Side-chain changes in a minibinder against a Methanocella oxidoreductase

The target was an oxidoreductase molybdopterin-binding domain-containing protein from Methanocella.

Target sequence: MLRKLPALDVEGPPLSDPRQWQLKVDGMVERPRAYSIQELRELEPAEATMPFVCVEGWDMWVKWKGVKLRRILDDVKPLPGACWLTFYAYSEYTDSLFIDDARDERTMLVYGYEDGDLPAENGGPLRLVVPFKLAYKSVKWLQRISFTDAEELGYWETRGYPPEAGIPEETKMKYSIR

Starting binder sequence: MTKKEFLKESVRLGKLAQRYFFKGNHEKTDETAAQMAAVFNRYIAEGNDDLTDEDKFLLQAYDIN

All structures and effects described here were computed, and none was confirmed by experiment.

The first variant changed the binder's alanine 37 to asparagine and alanine 61 to leucine, and the calculation strongly disfavored it. Ala37, in helix 2, had only grazed the target's Glu56, while Ala61, in helix 3, had rested against target Glu121 and made a backbone hydrogen bond to Lys140. Either larger side chain may have lacked room, but the model found no reliable binding pose to examine.

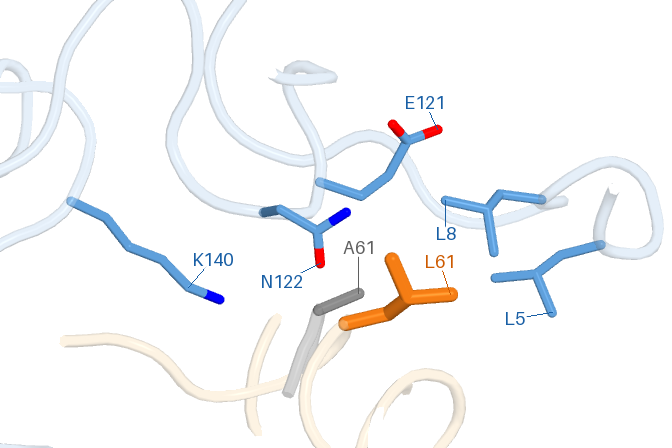
Alanine 61 to leucine near target Glu121 and Lys140, with the old side chain gray, the new one orange and target residues blue. These views use one predicted model apiece and draw its polar contacts as dashes; the description keeps to bonds found in a majority of the models.

Changing phenylalanine 40 to tyrosine and lysine 56 to histidine was predicted to improve binding. In helix 2, Tyr40 still lay against the target's Gly57 and Trp58, and its hydroxyl could supply something phenylalanine could not, a hydrogen bond to the Gly57 backbone. His56, in helix 3, kept lysine's contacts with target Trp58, Met60 and the Asp59 backbone. The new bond was a plausible source of the gain, though neither change was tested alone. Both were carried forward in the running best.

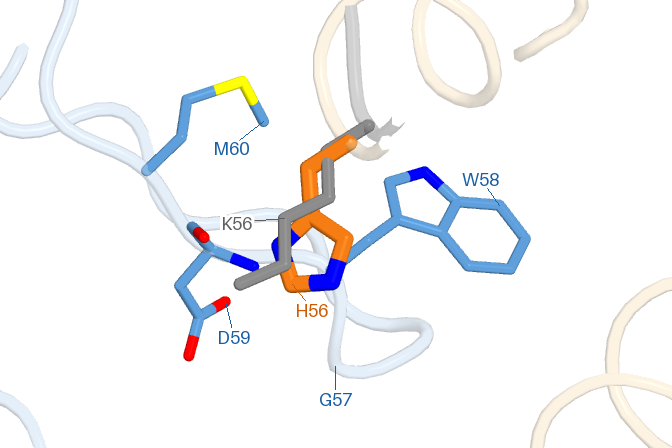
Lysine 56 to histidine beside target Trp58, Asp59 and Met60.

With phenylalanine 22 changed to tryptophan and tyrosine 62 to phenylalanine, the binder was much less likely to bind, by the model. Phe22, in helix 1, had nestled among the target's Val10, Glu11, Gly12, Tyr90, Ser91 and Trp141. Tryptophan reached Pro13 but left Val10 through Gly12, perhaps because its larger ring sat differently. Binder residue 62 only brushed target Lys140 in either form.

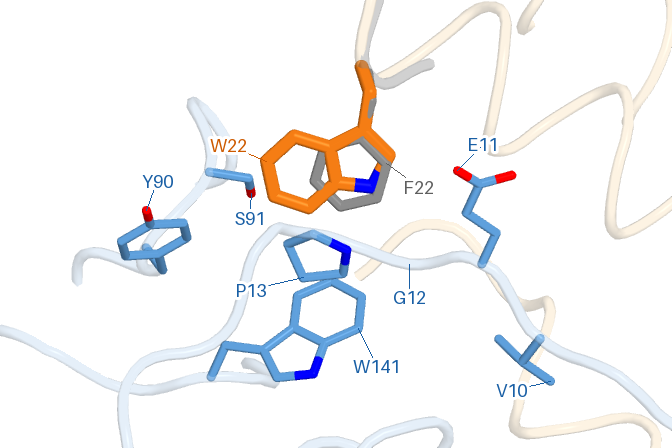
Phenylalanine 22 to tryptophan among target Val10, Pro13, Ser91 and Trp141.

Histidine 26 to phenylalanine, together with aspartate 63 to leucine, had a large negative predicted effect. His26, in helix 2, had hydrogen-bonded to the target's Glu92 and Tyr155, which a phenyl ring cannot do. Asp63, in the binder's tail, had bonded to target Trp58 and Lys140, although it sat near the like-charged Glu56. The binder adopted a different pose, with Phe26 on target Tyr90 and Ser91 and Leu63 on Tyr136, Trp156 and Tyr161. The lost polar bonds may have helped set its orientation.

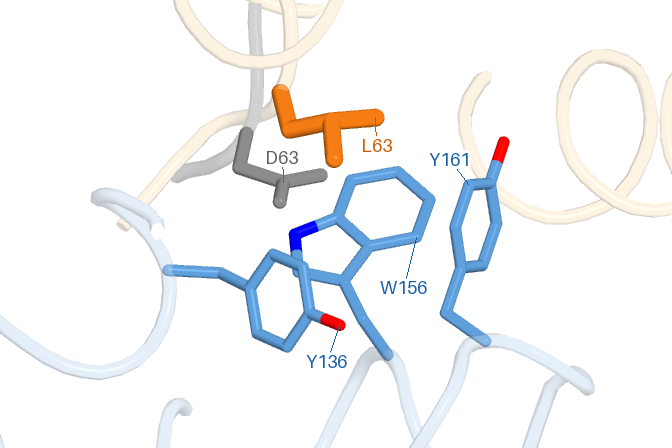
Aspartate 63 to leucine near target Tyr136, Trp156 and Tyr161, with the old binder laid onto the new pose.

Returning histidine 56 to lysine while changing alanine 61 to glycine left predicted binding about the same. Lys56 made the same contacts as histidine. Gly61 no longer touched the target's Glu121 but kept the bond to Lys140, which needs only a backbone. Neither side chain appeared essential, and the running best stood.

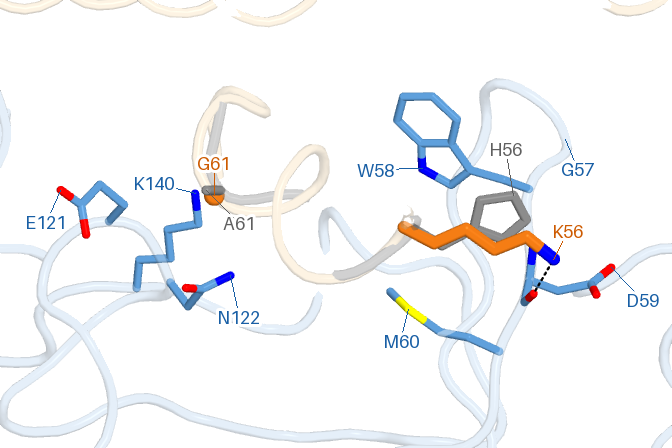
Histidine 56 to lysine and alanine 61 to glycine, with target Trp58, Met60, Glu121 and Lys140.

The single change of asparagine 41 to glutamine was favored by the calculation. Asn41, in helix 2, had scarcely reached the target's Glu56. Glutamine carries the same amide one carbon farther out, and that reach apparently let it hydrogen-bond to the Glu56 backbone. Binder Ala37 also settled against Glu56, and binder Asp53 gained a bond to the backbone of target Trp61. Gln41 joined the running best.

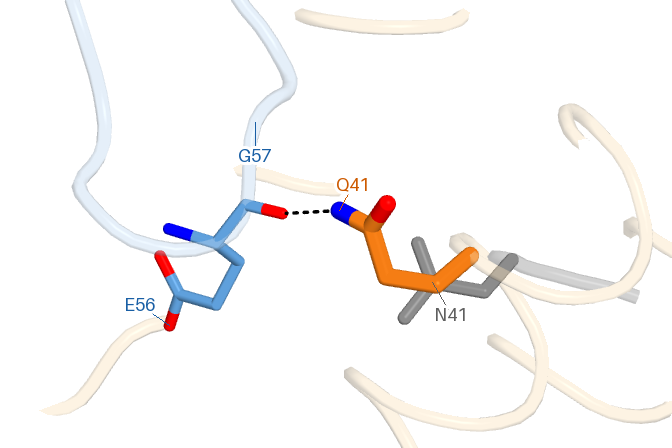
Asparagine 41 to glutamine beside target Glu56 and Gly57.

Changing tyrosine 40 back to phenylalanine and aspartate 53 to glutamate was predicted to impair binding severely. Phe40 still lay on the target's Trp58 but could not bond to the Gly57 backbone. In helix 3, the longer Glu53 gave up aspartate's packing on target Met60 and its bond to the Trp61 backbone. Either loss could have mattered.

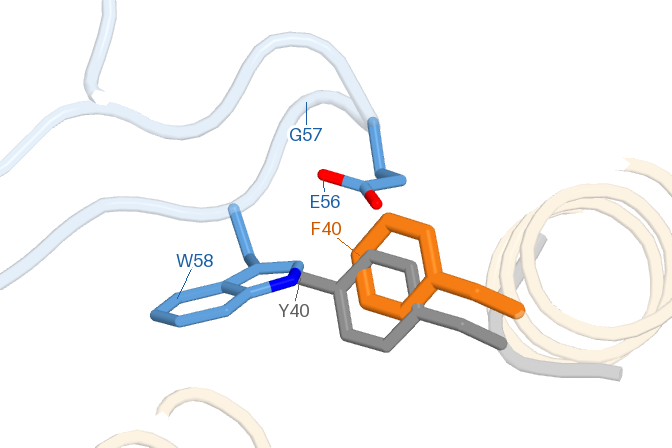
Tyrosine 40 to phenylalanine beside target Glu56, Gly57 and Trp58.

Glutamine 18 to tyrosine, with methionine 36 to lysine, made the binder more likely to bind, by the model. Gln18, in helix 1, had hardly touched the target's Pro13 and Trp141, whereas tyrosine packed against Trp141 and hydrogen-bonded to Lys140. In helix 2, Lys36 surrendered methionine's contact with target Trp58 and only skimmed Glu56. The contacts pointed toward tyrosine, though lysine's positive charge might also have suited the acidic Glu56. Both changes entered the running best.

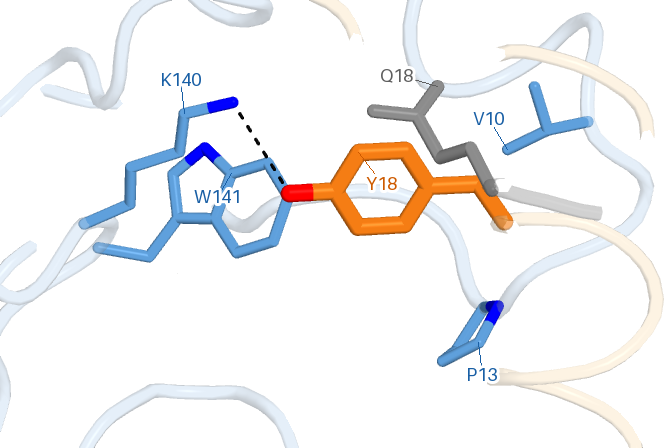
Glutamine 18 to tyrosine near target Pro13, Lys140 and Trp141.

The calculation heavily disfavored changing phenylalanine 57 to leucine and glutamine 60 to arginine, both in helix 3. Phe57 had filled a largely hydrophobic site formed by the target's Met60, Trp64, Tyr113, Pro119 and Asn122, while leucine reached only Trp58 and Met60. Arg60 lay along target Phe52, Cys54 and Trp58 but lacked glutamine's hydrogen bonds to Asn122 and Arg127. Bringing a positive charge toward Arg127 may have added to the cost.

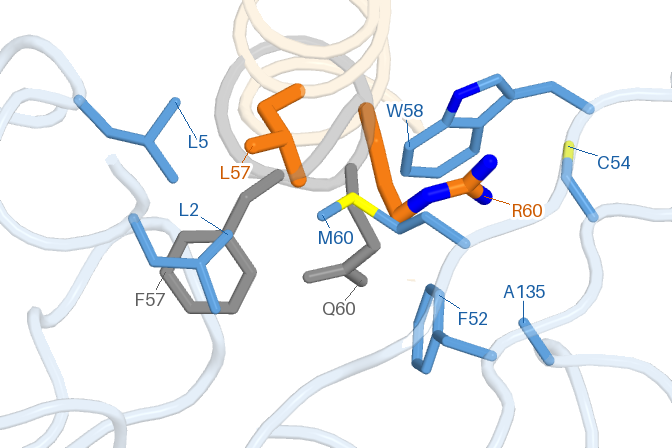
Phenylalanine 57 to leucine and glutamine 60 to arginine, with target Phe52, Cys54, Trp58 and Met60.

For phenylalanine 57 to lysine alone, the predicted effect was strongly negative. Lysine formed a salt bridge with the target's Glu114 and still touched Met60 and Tyr113, but it lost Trp64, Pro119 and Asn122. A charge pair on a flexible chain seemed a poor substitute for a well-enclosed aromatic ring.

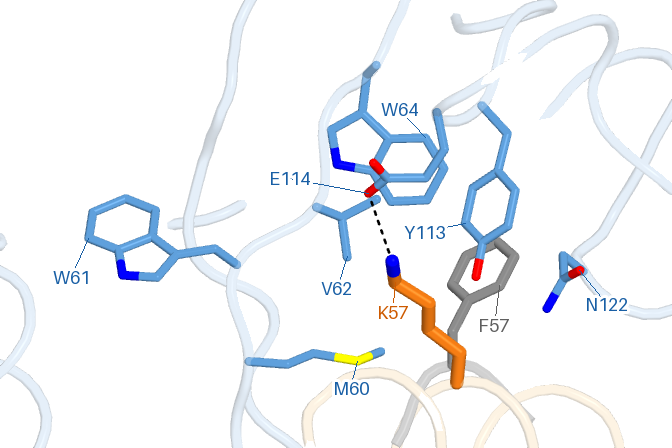
Phenylalanine 57 to lysine among target Met60, Trp64, Tyr113 and Glu114.

A variant with histidine 26 changed to aspartate and leucine 59 to isoleucine was less likely to bind, by the model. In the running best, His26 had hydrogen-bonded to the target's Glu92 and Arg159. Aspartate lost both bonds and bonded to Tyr155 instead, possibly repelled by the acidic Glu92. Ile59, in helix 3, rested on target Trp58 as leucine had, so the visible difference lay at position 26.

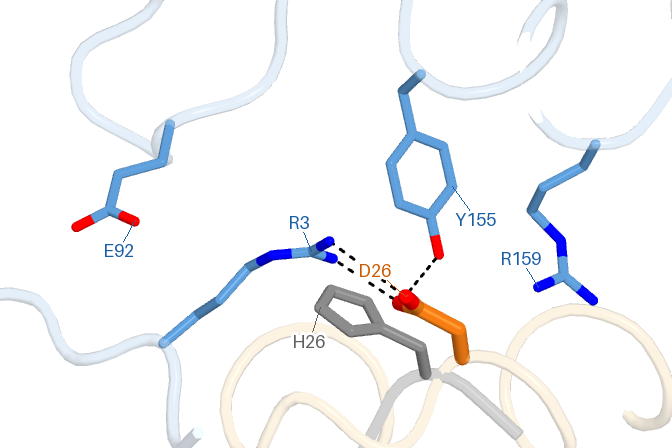
Histidine 26 to aspartate near target Glu92, Tyr155 and Arg159.

Tyrosine 40 to tryptophan, paired with glutamine 60 to arginine, was predicted to impair binding greatly. Trp40 kept only the contact with the target's Trp58, losing Glu56 and the bond to Gly57. Arg60 again lay on target Phe52 and Cys54 without bonding to Asn122 or Arg127. At both positions, extra bulk had replaced a well-placed polar group.

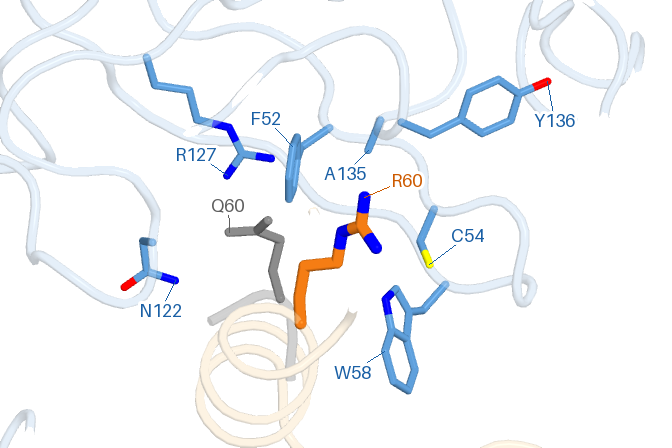
Glutamine 60 to arginine near target Phe52, Cys54, Asn122 and Arg127.

Changing only phenylalanine 22 to isoleucine was disfavored by the calculation. The ring had touched the target's Val10, Gly12, Pro13, Ser91 and Trp141, but isoleucine met only Leu8. Binder His26 also lost its hold on target Glu92. Hydrophobic character alone did not appear sufficient at this site.

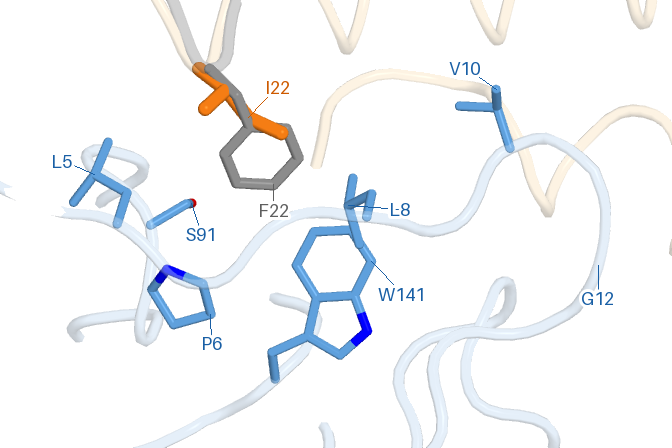
Phenylalanine 22 to isoleucine near target Leu8, Val10, Ser91 and Trp141.

Arginine 19 to lysine had essentially no predicted effect. Arg19, in helix 1, had only grazed the target's Val10, and lysine kept the positive charge while leaning on Glu11. The position seemed peripheral, and the running best retained arginine.

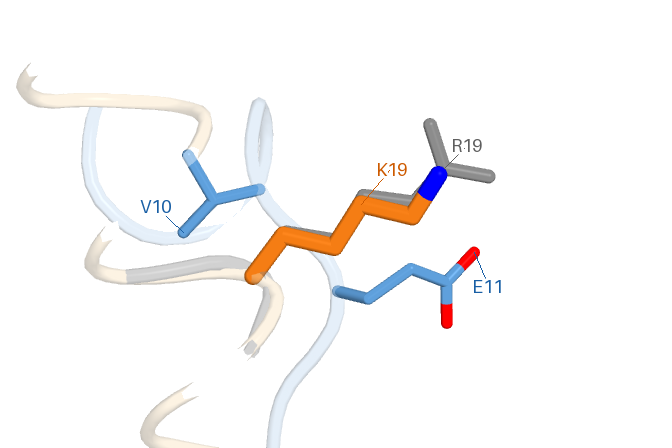
Arginine 19 to lysine beside target Val10 and Glu11.

At the binder's C-terminus, asparagine 65 to leucine had a negative predicted effect. Asn65 had rested against the target's Lys140, whereas leucine moved to Val55, Glu56, Trp156 and Tyr161. Elsewhere, binder His26 and Asp30 lost their hydrogen bond and salt bridge to target Arg159. The new packing apparently did not repay those losses.

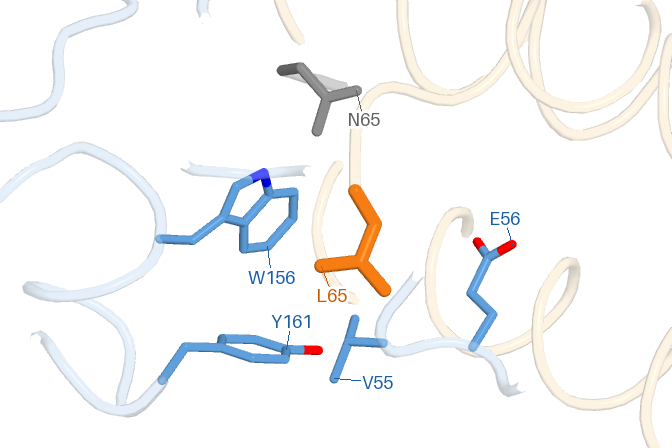
Asparagine 65 to leucine near target Val55, Glu56, Trp156 and Tyr161, with the old binder laid onto the new pose.

Combining phenylalanine 21 to isoleucine with asparagine 65 to aspartate left the binder far less likely to bind, by the model. Phe21, in helix 1, had spanned the target's Ser91, Glu92, Tyr93 and Tyr155, of which isoleucine kept only Tyr155. Asp65 stayed on target Lys140 and added a bond between their backbones, while binder Tyr40 came away from target Gly57. The missing ring was the likelier cause, though it was not tested separately.

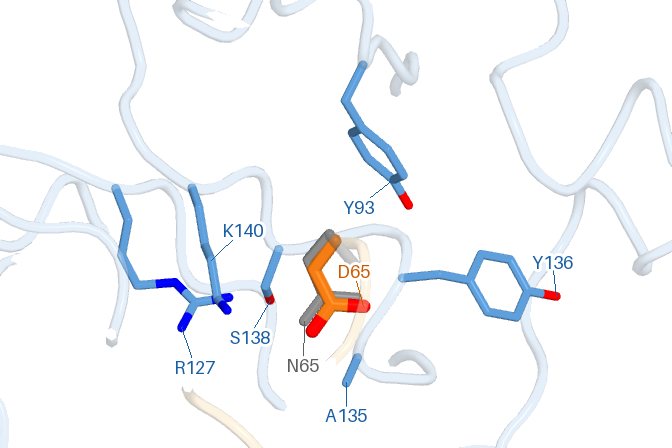
Asparagine 65 to aspartate near target Tyr93, Arg127 and Lys140.

Phenylalanine 22 to leucine, on its own, was strongly disfavored by the calculation. Leucine still touched the target's Gly12 and Pro13 but not Val10, Ser91 or Trp141, suggesting again that this site needed the flat ring. The contacts did not explain why leucine fared worse than isoleucine.

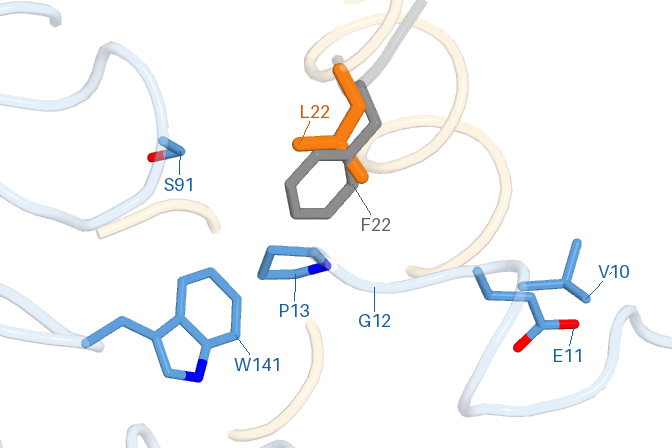
Phenylalanine 22 to leucine among target Val10, Gly12, Pro13 and Trp141.

When phenylalanine 22 to leucine was joined by glutamine 60 to serine, the predicted effect was also large and negative. The pose shifted, leaving Leu22 almost out of contact. The short Ser60 bonded to the backbone of the target's Ala135 in place of glutamine's bonds to Asn122, Arg127 and Lys140. Since Leu22 alone had been so costly, serine's share remained uncertain.

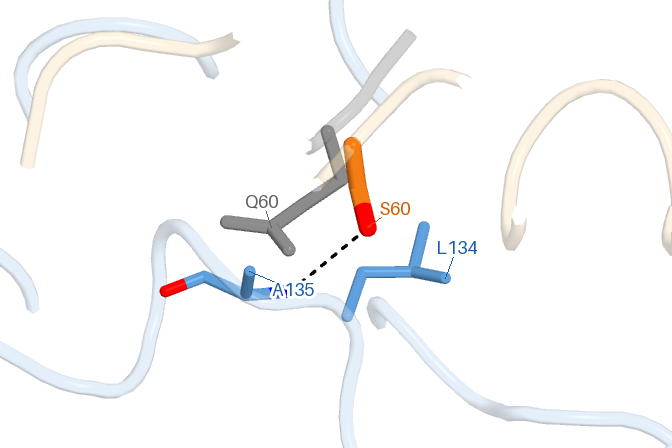
Glutamine 60 to serine near target Leu134 and Ala135, with the old binder laid onto the new pose.

The best design overall carried glutamine 18 to tyrosine, methionine 36 to lysine, phenylalanine 40 to tyrosine, asparagine 41 to glutamine and lysine 56 to histidine. By the model, it was much more likely to bind than the starting binder, and its interface was predicted with confidence.

Final binder sequence: MTKKEFLKESVRLGKLAYRYFFKGNHEKTDETAAQKAAVYQRYIAEGNDDLTDEDHFLLQAYDIN

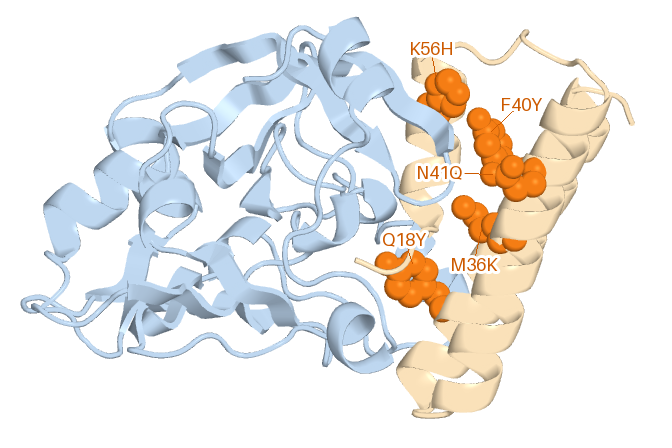
The whole final complex, with the target pale blue, the binder pale orange and side chains that differ from the start as orange spheres.

Against this target, the predictions favored aromatic anchors supported by polar groups of the right reach. Single changes gave the clearest case for binder Phe22 between target Pro13 and Trp141, Phe57 against Trp64 and Tyr113, Gln41 at the Glu56 backbone, and Asn65 rather than leucine beside Lys140. Paired changes gave less direct support for binder Phe21 on target Tyr93 and Tyr155, Tyr18 at Lys140 and Trp141, Tyr40 at Gly57, His26 between Glu92 and Arg159, Asp53 at the Trp61 backbone, and Gln60 at Asn122 and Arg127. Binder positions 19 and 56 appeared to tolerate lysine, and position 61 glycine. The predictions argued against replacing the anchoring rings with aliphatic or charged side chains, and against trading established hydrogen bonds for bulk or hydrophobic contact.